# Fitting a helical minibinder to the sheet of an SRPBCC family protein

The site on this SRPBCC family protein posed a problem of mixed chemistry. It lay almost entirely on β-strands, where aromatic rings and valines sat among threonines and charged side chains. A binder had to cover the greasy parts without leaving the neighboring polar groups short of partners.

Target sequence: MYVTDKAEIVIDASPEEIWDYVTDPVHWTASNPEEHYGLEYDTPDNRPREGATFQQREEVAGMYADLHGRFQYIDHPHVAVWTGTAYYPVLRGLVTVRIPEGGTIRLEETEDGTRMSHAVWMDFPNNRRGQLLKQLFTTVLDGKAKLYDHTNKELVFFKERIESTVHEPPIPTDEGP

Starting minibinder, 73 residues: GKLTFTEAVINLRDQMQEYGVSSKDAARALLDVIFEALERGISFKDAVKRIFREYAPKIPKGSPLYKVLRRAA

In silico complex, binder last:
């Protein structure tokens, strides 16, 4: 049984420009600096590739998460789909809870720019323990609202940074980030 | 058996690869299923049924994409 979050925004840039920006792990980490601690892709250029694994260390609803994922599909520059397992150390690390998770990014050209959609899900195990954890997450921790705030902050950051970078005239002596 | 949402995503991806669906068509269809499920709060399988209903009049019936979505629905 899953708990989900989805955020959307329209960015005045091409899918290629957005893809190049958001797939830099430095930019992704900076998009929510209070909750993103690090992101590393297991690829030679540290960028996502279909089939590649990655590790993201982050905080969700006040809980530290160590996400180990894999890109299931990439259709550059429009689509990324990943799945993985997030490891949540609790009780000062004495217990680790494993939650299957996944996420998507879609970049869709519109008349008003590119619509960036970012959705994530947490796939709580369909057993007694998993459903109790789901209930705790969704009620006591306010987890759905926190997850939305997490993803929405990312998209707002990306819009502001990309639009200000793309709309400035290029300076021939400087290269991108 | 009964797949979790995450397992169903992987399974549909694998079926699309097996049937030879192009990377572009597979990614778009998989995403449409995922977003339909998440936005409506329905199962992955029910989302596949809805997406197949939307896609069927717009794609060739002999195409790999049509065959995969029909089978998965």
């Amino acid at each position: 049984m899953y708990v989900t979050d989805k955020a959307e925004i329209v960015i005045d840039a091409s899918p290629e420009e957005i893809w190049d920006y958001v797939t830099d792990p430095v930019h992704w980490t900076a998009s929510n600096p209070e909750e993103h601690y690090g992101l590393e892709y297991d690829t030679p250029d540290n960028r996502p590739r279909e089939g590649a694994t990655f590790q993201q260390r982050e905080e969700v609803a006040g809980m530290y998460a160590d996400l180990h994922g894999r890109f299931q599909y990439i259709d550059h520059p429009h689509v990324a789909v990943w799945t993985g397992t997030a490891y949540y150390p609790v009780l000062r690390g004495l217990v680790t809870v494993r939650i299957p998770e996944g996420g998507t990014i879609r970049l869709e050209e519109t008349e008003d720019g590119t619509r960036m959609s970012h959705a994530v899900w947490m796939d709580f195990p369909n057993n007694r323990r998993g459903q109790l954890l789901k209930q705790l997450f969704t009620t006591v921790l306010d987890g759905k609202a926190k997850l939305y705030d997490h993803t929405n902050k990312e998209l707002v950051f990306f819009k502001e940074r990309i639009e200000s970078t793309v709309h400035e005239p290029p300076i021939p002596t400087d290269e991108g980030p | 058996g009964k797949l979790t949402f995450t397992e169903a995503v992987i399974n549909l991806r694998d079926q699309m690869q097996e049937y030879g669906v192009s990377s572009k068509d597979a990614a778009r269809a998989l995403l449409d299923v995922i977003f339909e499920a998440l936005e409506r709060g329905i199962s992955f399988k029910d989302a596949v049924k809805r997406i197949f209903r939307e896609y069927a009049p717009k794609i060739p019936k002999g195409s790999p994409l049509y065959k995969v979505l029909r089978r998965a629905a």

None of these binders was made or assayed, so every structure and binding effect here is a computed prediction. Each mutant carried one swap and was compared with the template, meaning the best design up to that point.

## 1. F5R

In helix 1 of the starting binder, F5 rested against the target's Y2 and W121, with a backbone hydrogen bond to D123. Swapping it for arginine was predicted to diminish binding. The mutant could not be placed reliably on the target, but a charged side chain was probably a poor substitute for a ring in this aromatic patch.

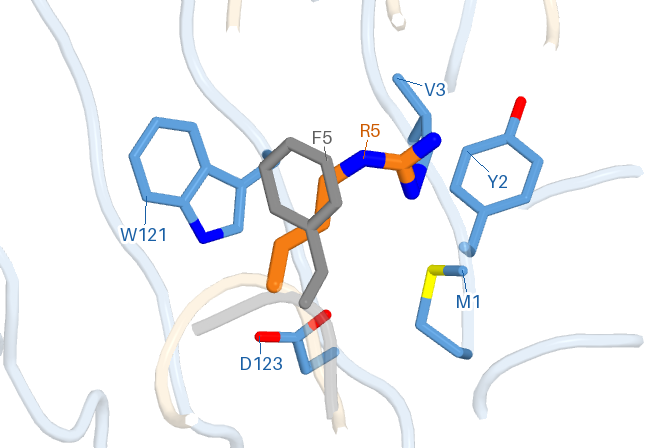
F5R near target Y2, W121 and D123, with the old side chain in gray, the new one in orange and target residues in blue. Each close-up shows one of several predicted models, with close polar atoms joined by dashes; some don't hold up in repeat predictions, and the text doesn't count them.

## 2. I10E

The binder's I10, also in helix 1, lay against target Q72 and T83. Glutamate here was predicted to boost binding greatly, and the mutant became the template. E10 still touched T83 and now hydrogen-bonded to it. Elsewhere, binder V9 and M16 settled against target T83 and Y73, respectively, and binder S23 gained a hydrogen bond to target E50. Glutamate may have suited this polar spot and helped seat the rest of the interface.

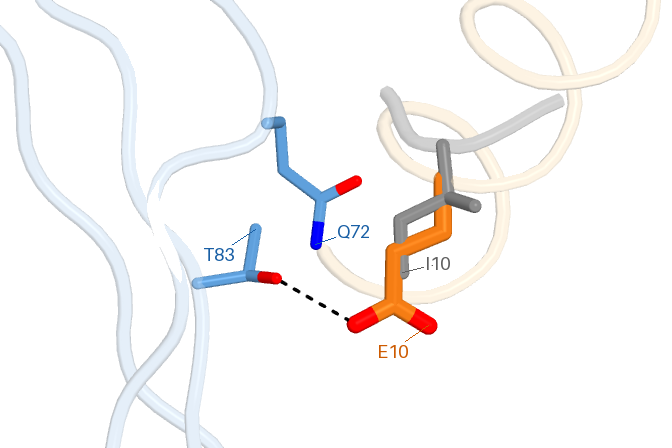
I10E beside target Q72 and T83.

## 3. R13E

One turn along, binder R13 hydrogen-bonded to target Q72, leaned on Q72 and Y73, and made a backbone hydrogen bond with Y73. Reversing its charge with glutamate sharply diminished predicted binding. No dependable bound arrangement emerged. Glutamate presumably lacked the reach and hydrogen-bond donors that arginine had supplied.

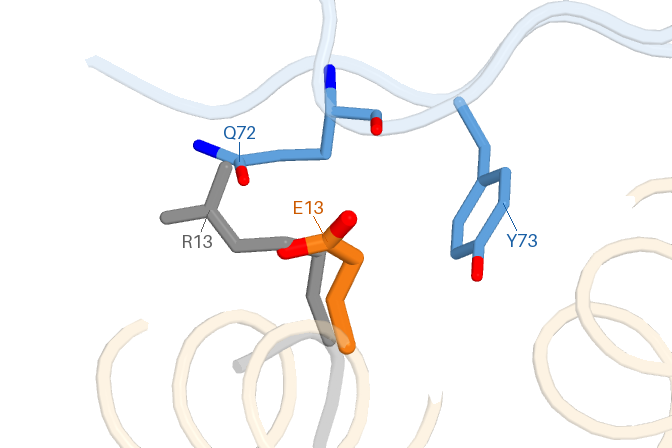
R13E with target Q72 and Y73.

## 4. K24N

K24, in the binder's helix 2, lay against target D75. With asparagine in its place, binding was predicted to diminish greatly. N24 hardly reached D75, and the hydrogen bonds from binder R13 to target Q72 and from binder S23 to target E50 disappeared. R13 formed a salt bridge with E50 instead. Losing a long, positive side chain beside D75 may have unsettled this polar network.

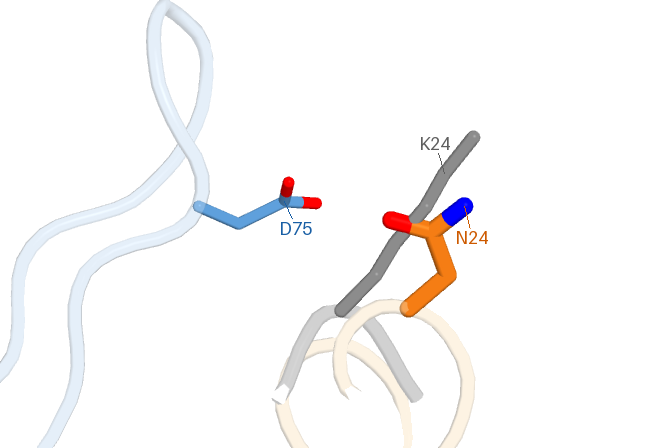
K24N next to target D75.

## 5. R70K

R70, in the binder's helix 4, had no lasting contact with the target. A swap to lysine left predicted binding about the same and was not kept. Lysine also stayed off the interface and preserved the charge, which probably explained the indifference.

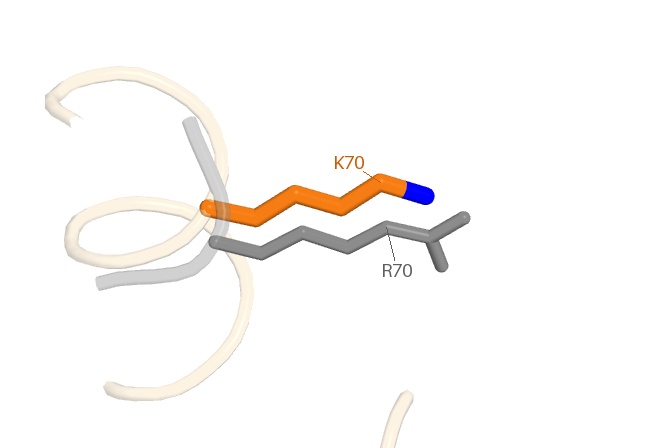
R70K, with no target residue near enough to draw.

## 6. A27L

The binder's A27 sat in helix 2 against target Y73 and V79. Leucine was predicted to diminish binding. It touched target D75 as well, and binder T4 came to rest on target D123. However, binder M16, S23 and R28 lost their respective interactions with target Y73, E50 and D75. The added bulk may have pushed the helix out of its seat.

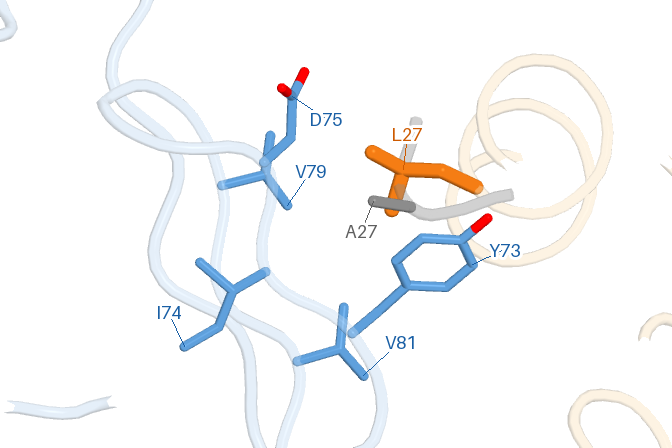
A27L among target Y73, I74, D75, V79 and V81.

## 7. P57K

P57, in helix 3 of the binder, made no persistent contact with the target. Replacing it with lysine boosted predicted binding, and the template became I10E/P57K. K57 found no regular partner either, so contacts did not explain the gain. Removing a proline may have steadied the helix.

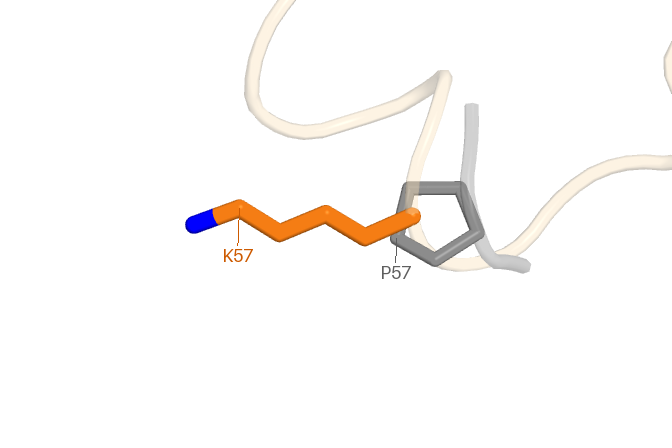
P57K, with no target residue within drawing range.

## 8. K24Y

This swap put tyrosine in place of binder K24, the helix 2 lysine resting on target D75. The mutant was predicted to diminish binding. Like asparagine, tyrosine only grazed D75. Both results suggested a preference for a flexible, positive side chain near that acid, although no salt bridge was seen for K24.

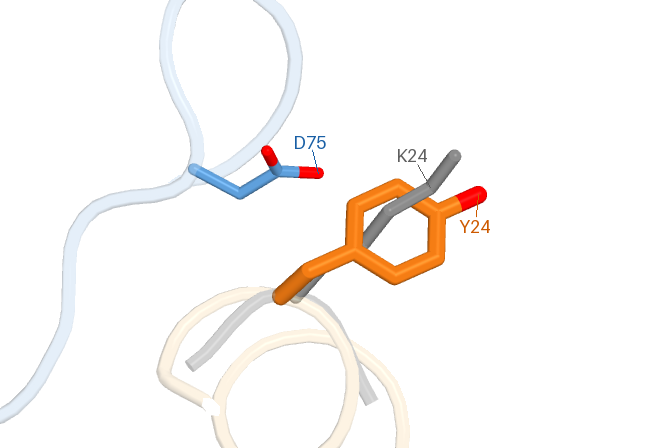
K24Y alongside target D75.

## 9. S23N

At the start of helix 2, binder S23 hydrogen-bonded to target E50. Asparagine made little difference to predicted binding, so serine stayed. N23 kept the bond and added another to the backbone of target I74. The cost of ordering a larger polar side chain may have offset that addition.

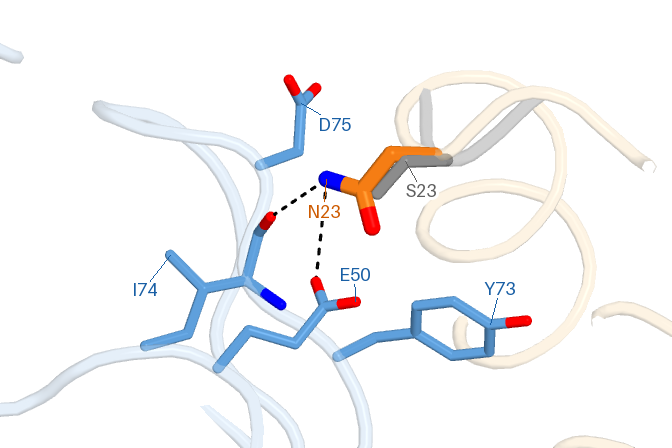
S23N near target E50, Y73, I74 and D75.

## 10. F5Y

Tyrosine added a hydroxyl to binder F5, the helix 1 ring lying against target Y2 and W121. Binding was predicted to diminish steeply. As with arginine, the mutant's position on the target was uncertain, leaving no contacts to interpret. Together, the two swaps suggested that this patch tolerated added polarity poorly.

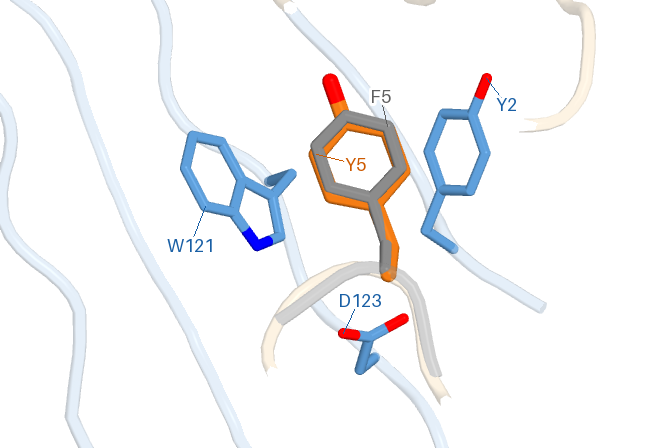
F5Y with target Y2, W121 and D123.

## 11. E10H

The template's E10, in helix 1, touched and hydrogen-bonded to target T83. Exchanging it for histidine diminished modelled binding. H10 retained both interactions, but binder V9 lost contact with T83, and binder E39 replaced F35 in packing against target K6. A hydrogen bond alone therefore seemed insufficient, and glutamate's shape or charge probably mattered too.

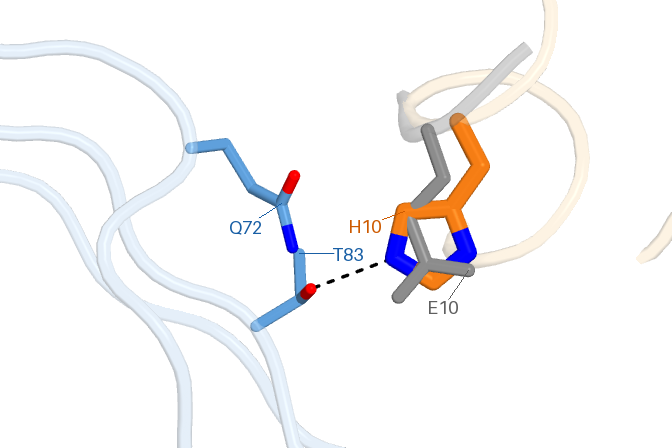
E10H beside target Q72 and T83.

## 12. S23Q

Binder S23, the helix 2 hydrogen-bond partner of target E50, was changed to glutamine. This was predicted to diminish binding. Q23 bonded to E50 and the target's I74 backbone, as asparagine had, and also pressed against E50. Its longer, more flexible chain may have cost more to immobilize than those contacts repaid.

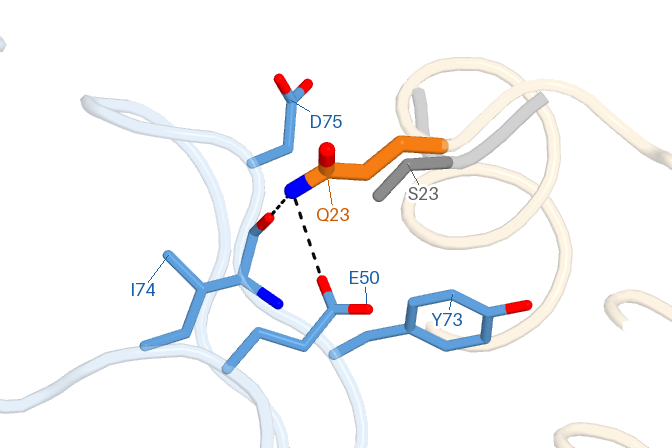
S23Q among target E50, Y73, I74 and D75.

## 13. S22P

S22 lay in the binder loop just before helix 2, without a consistent target contact. Proline there was predicted to boost binding, making I10E/S22P/P57K the template. P22 did not engage the target either, so the contacts offered no explanation. A stiffer loop might have helped position the start of the helix.

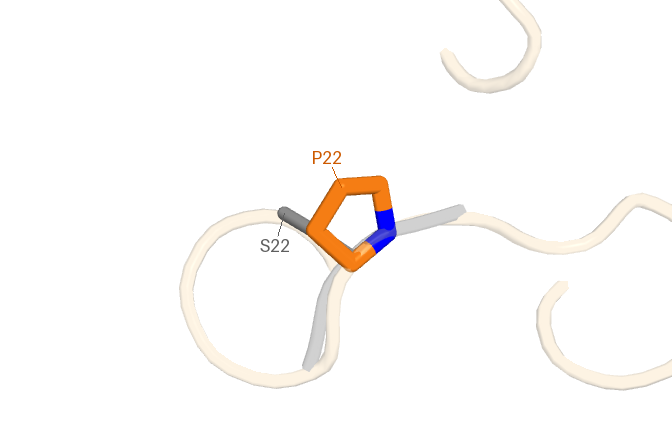
S22P, with no target residue close enough to show.

## 14. I34V

In helix 2, binder I34 nestled against target T104 and W121. Trimming it to valine diminished predicted binding. V34 kept the same partners, so any difference was subtler than a lost contact. With one carbon fewer, it probably filled the space less snugly.

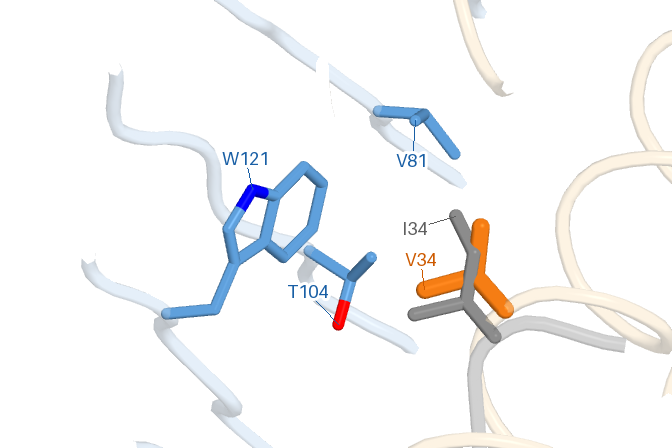
I34V near target V81, T104 and W121.

## 15. F35D

The binder's F35, next along helix 2, lay across target K6, R106, S117 and A119. Aspartate was predicted to boost binding, and the swap joined the template. D35 gave up the ring's packing for a salt bridge with R106. Between a lysine and an arginine, complementary charge was apparently worth more than hydrophobic coverage.

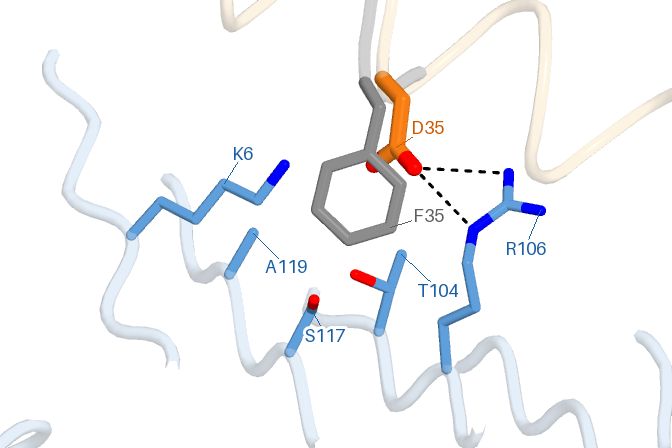
F35D with target K6, T104, R106, S117 and A119.

## 16. L31H

Binder L31, in the middle of helix 2, touched target V79, V81, T104 and R106. With histidine, predicted binding was essentially unchanged, and leucine was retained. H31 lost V81, but binder L30 picked it up, while binder D35 moved its salt bridge from target R106 to K6. These exchanges may have roughly cancelled.

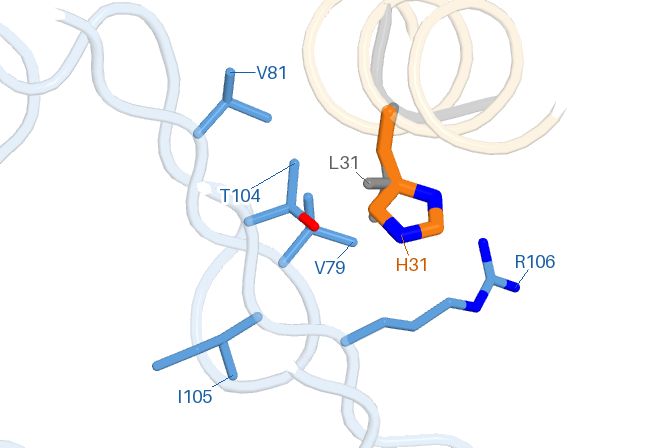
L31H among target V79, V81, T104, I105 and R106.

## The final design and what the target wanted

The best design overall was I10E/S22P/F35D/P57K. Its interface was modelled with confidence, and the swaps together were predicted to boost binding greatly over the start.

Final sequence: GKLTFTEAVENLRDQMQEYGVPSKDAARALLDVIDEALERGISFKDAVKRIFREYAKKIPKGSPLYKVLRRAA

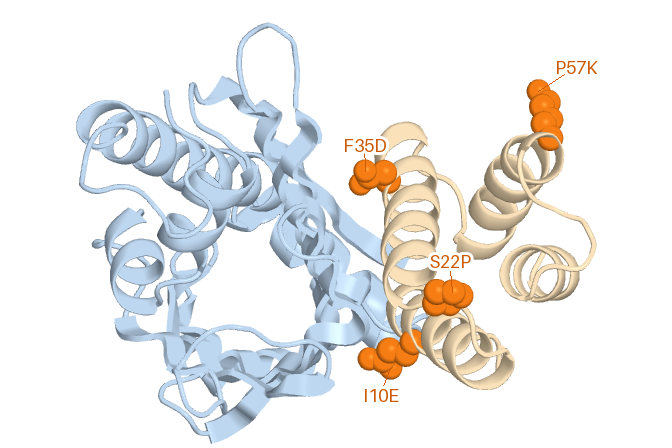
The whole final complex, with the target in pale blue, the binder in pale orange and the side chains that differ from the start as orange spheres.

The predictions favored an interface carried by binder helices 1 and 2, with a hydrophobic center. Phenylalanine at position 5 and isoleucine at 34 suited the area around target W121, and a small alanine at 27 suited target Y73 and V79. Position 31 accepted leucine or histidine.

Around that center, they favored specific polar side chains: glutamate at 10 for target T83, arginine at 13 for Q72 and Y73, serine or asparagine at 23 for E50, lysine at 24 for D75, and aspartate at 35 for R106. Hydrogen bonds from binder T4 and T6 to target D123 were present in both the starting and final designs, as were salt bridges from binder D32 and E39 to target R106 and K6, but these positions were never varied. Proline at 22 and lysine at 57 were favored without steady contact, possibly through the binder's own fold.

The predictions argued against adding polarity at binder position 5, histidine at 10, reversing the charge at 13, lengthening 23 to glutamine, neutral replacements at 24, adding bulk at 27 and shortening 34.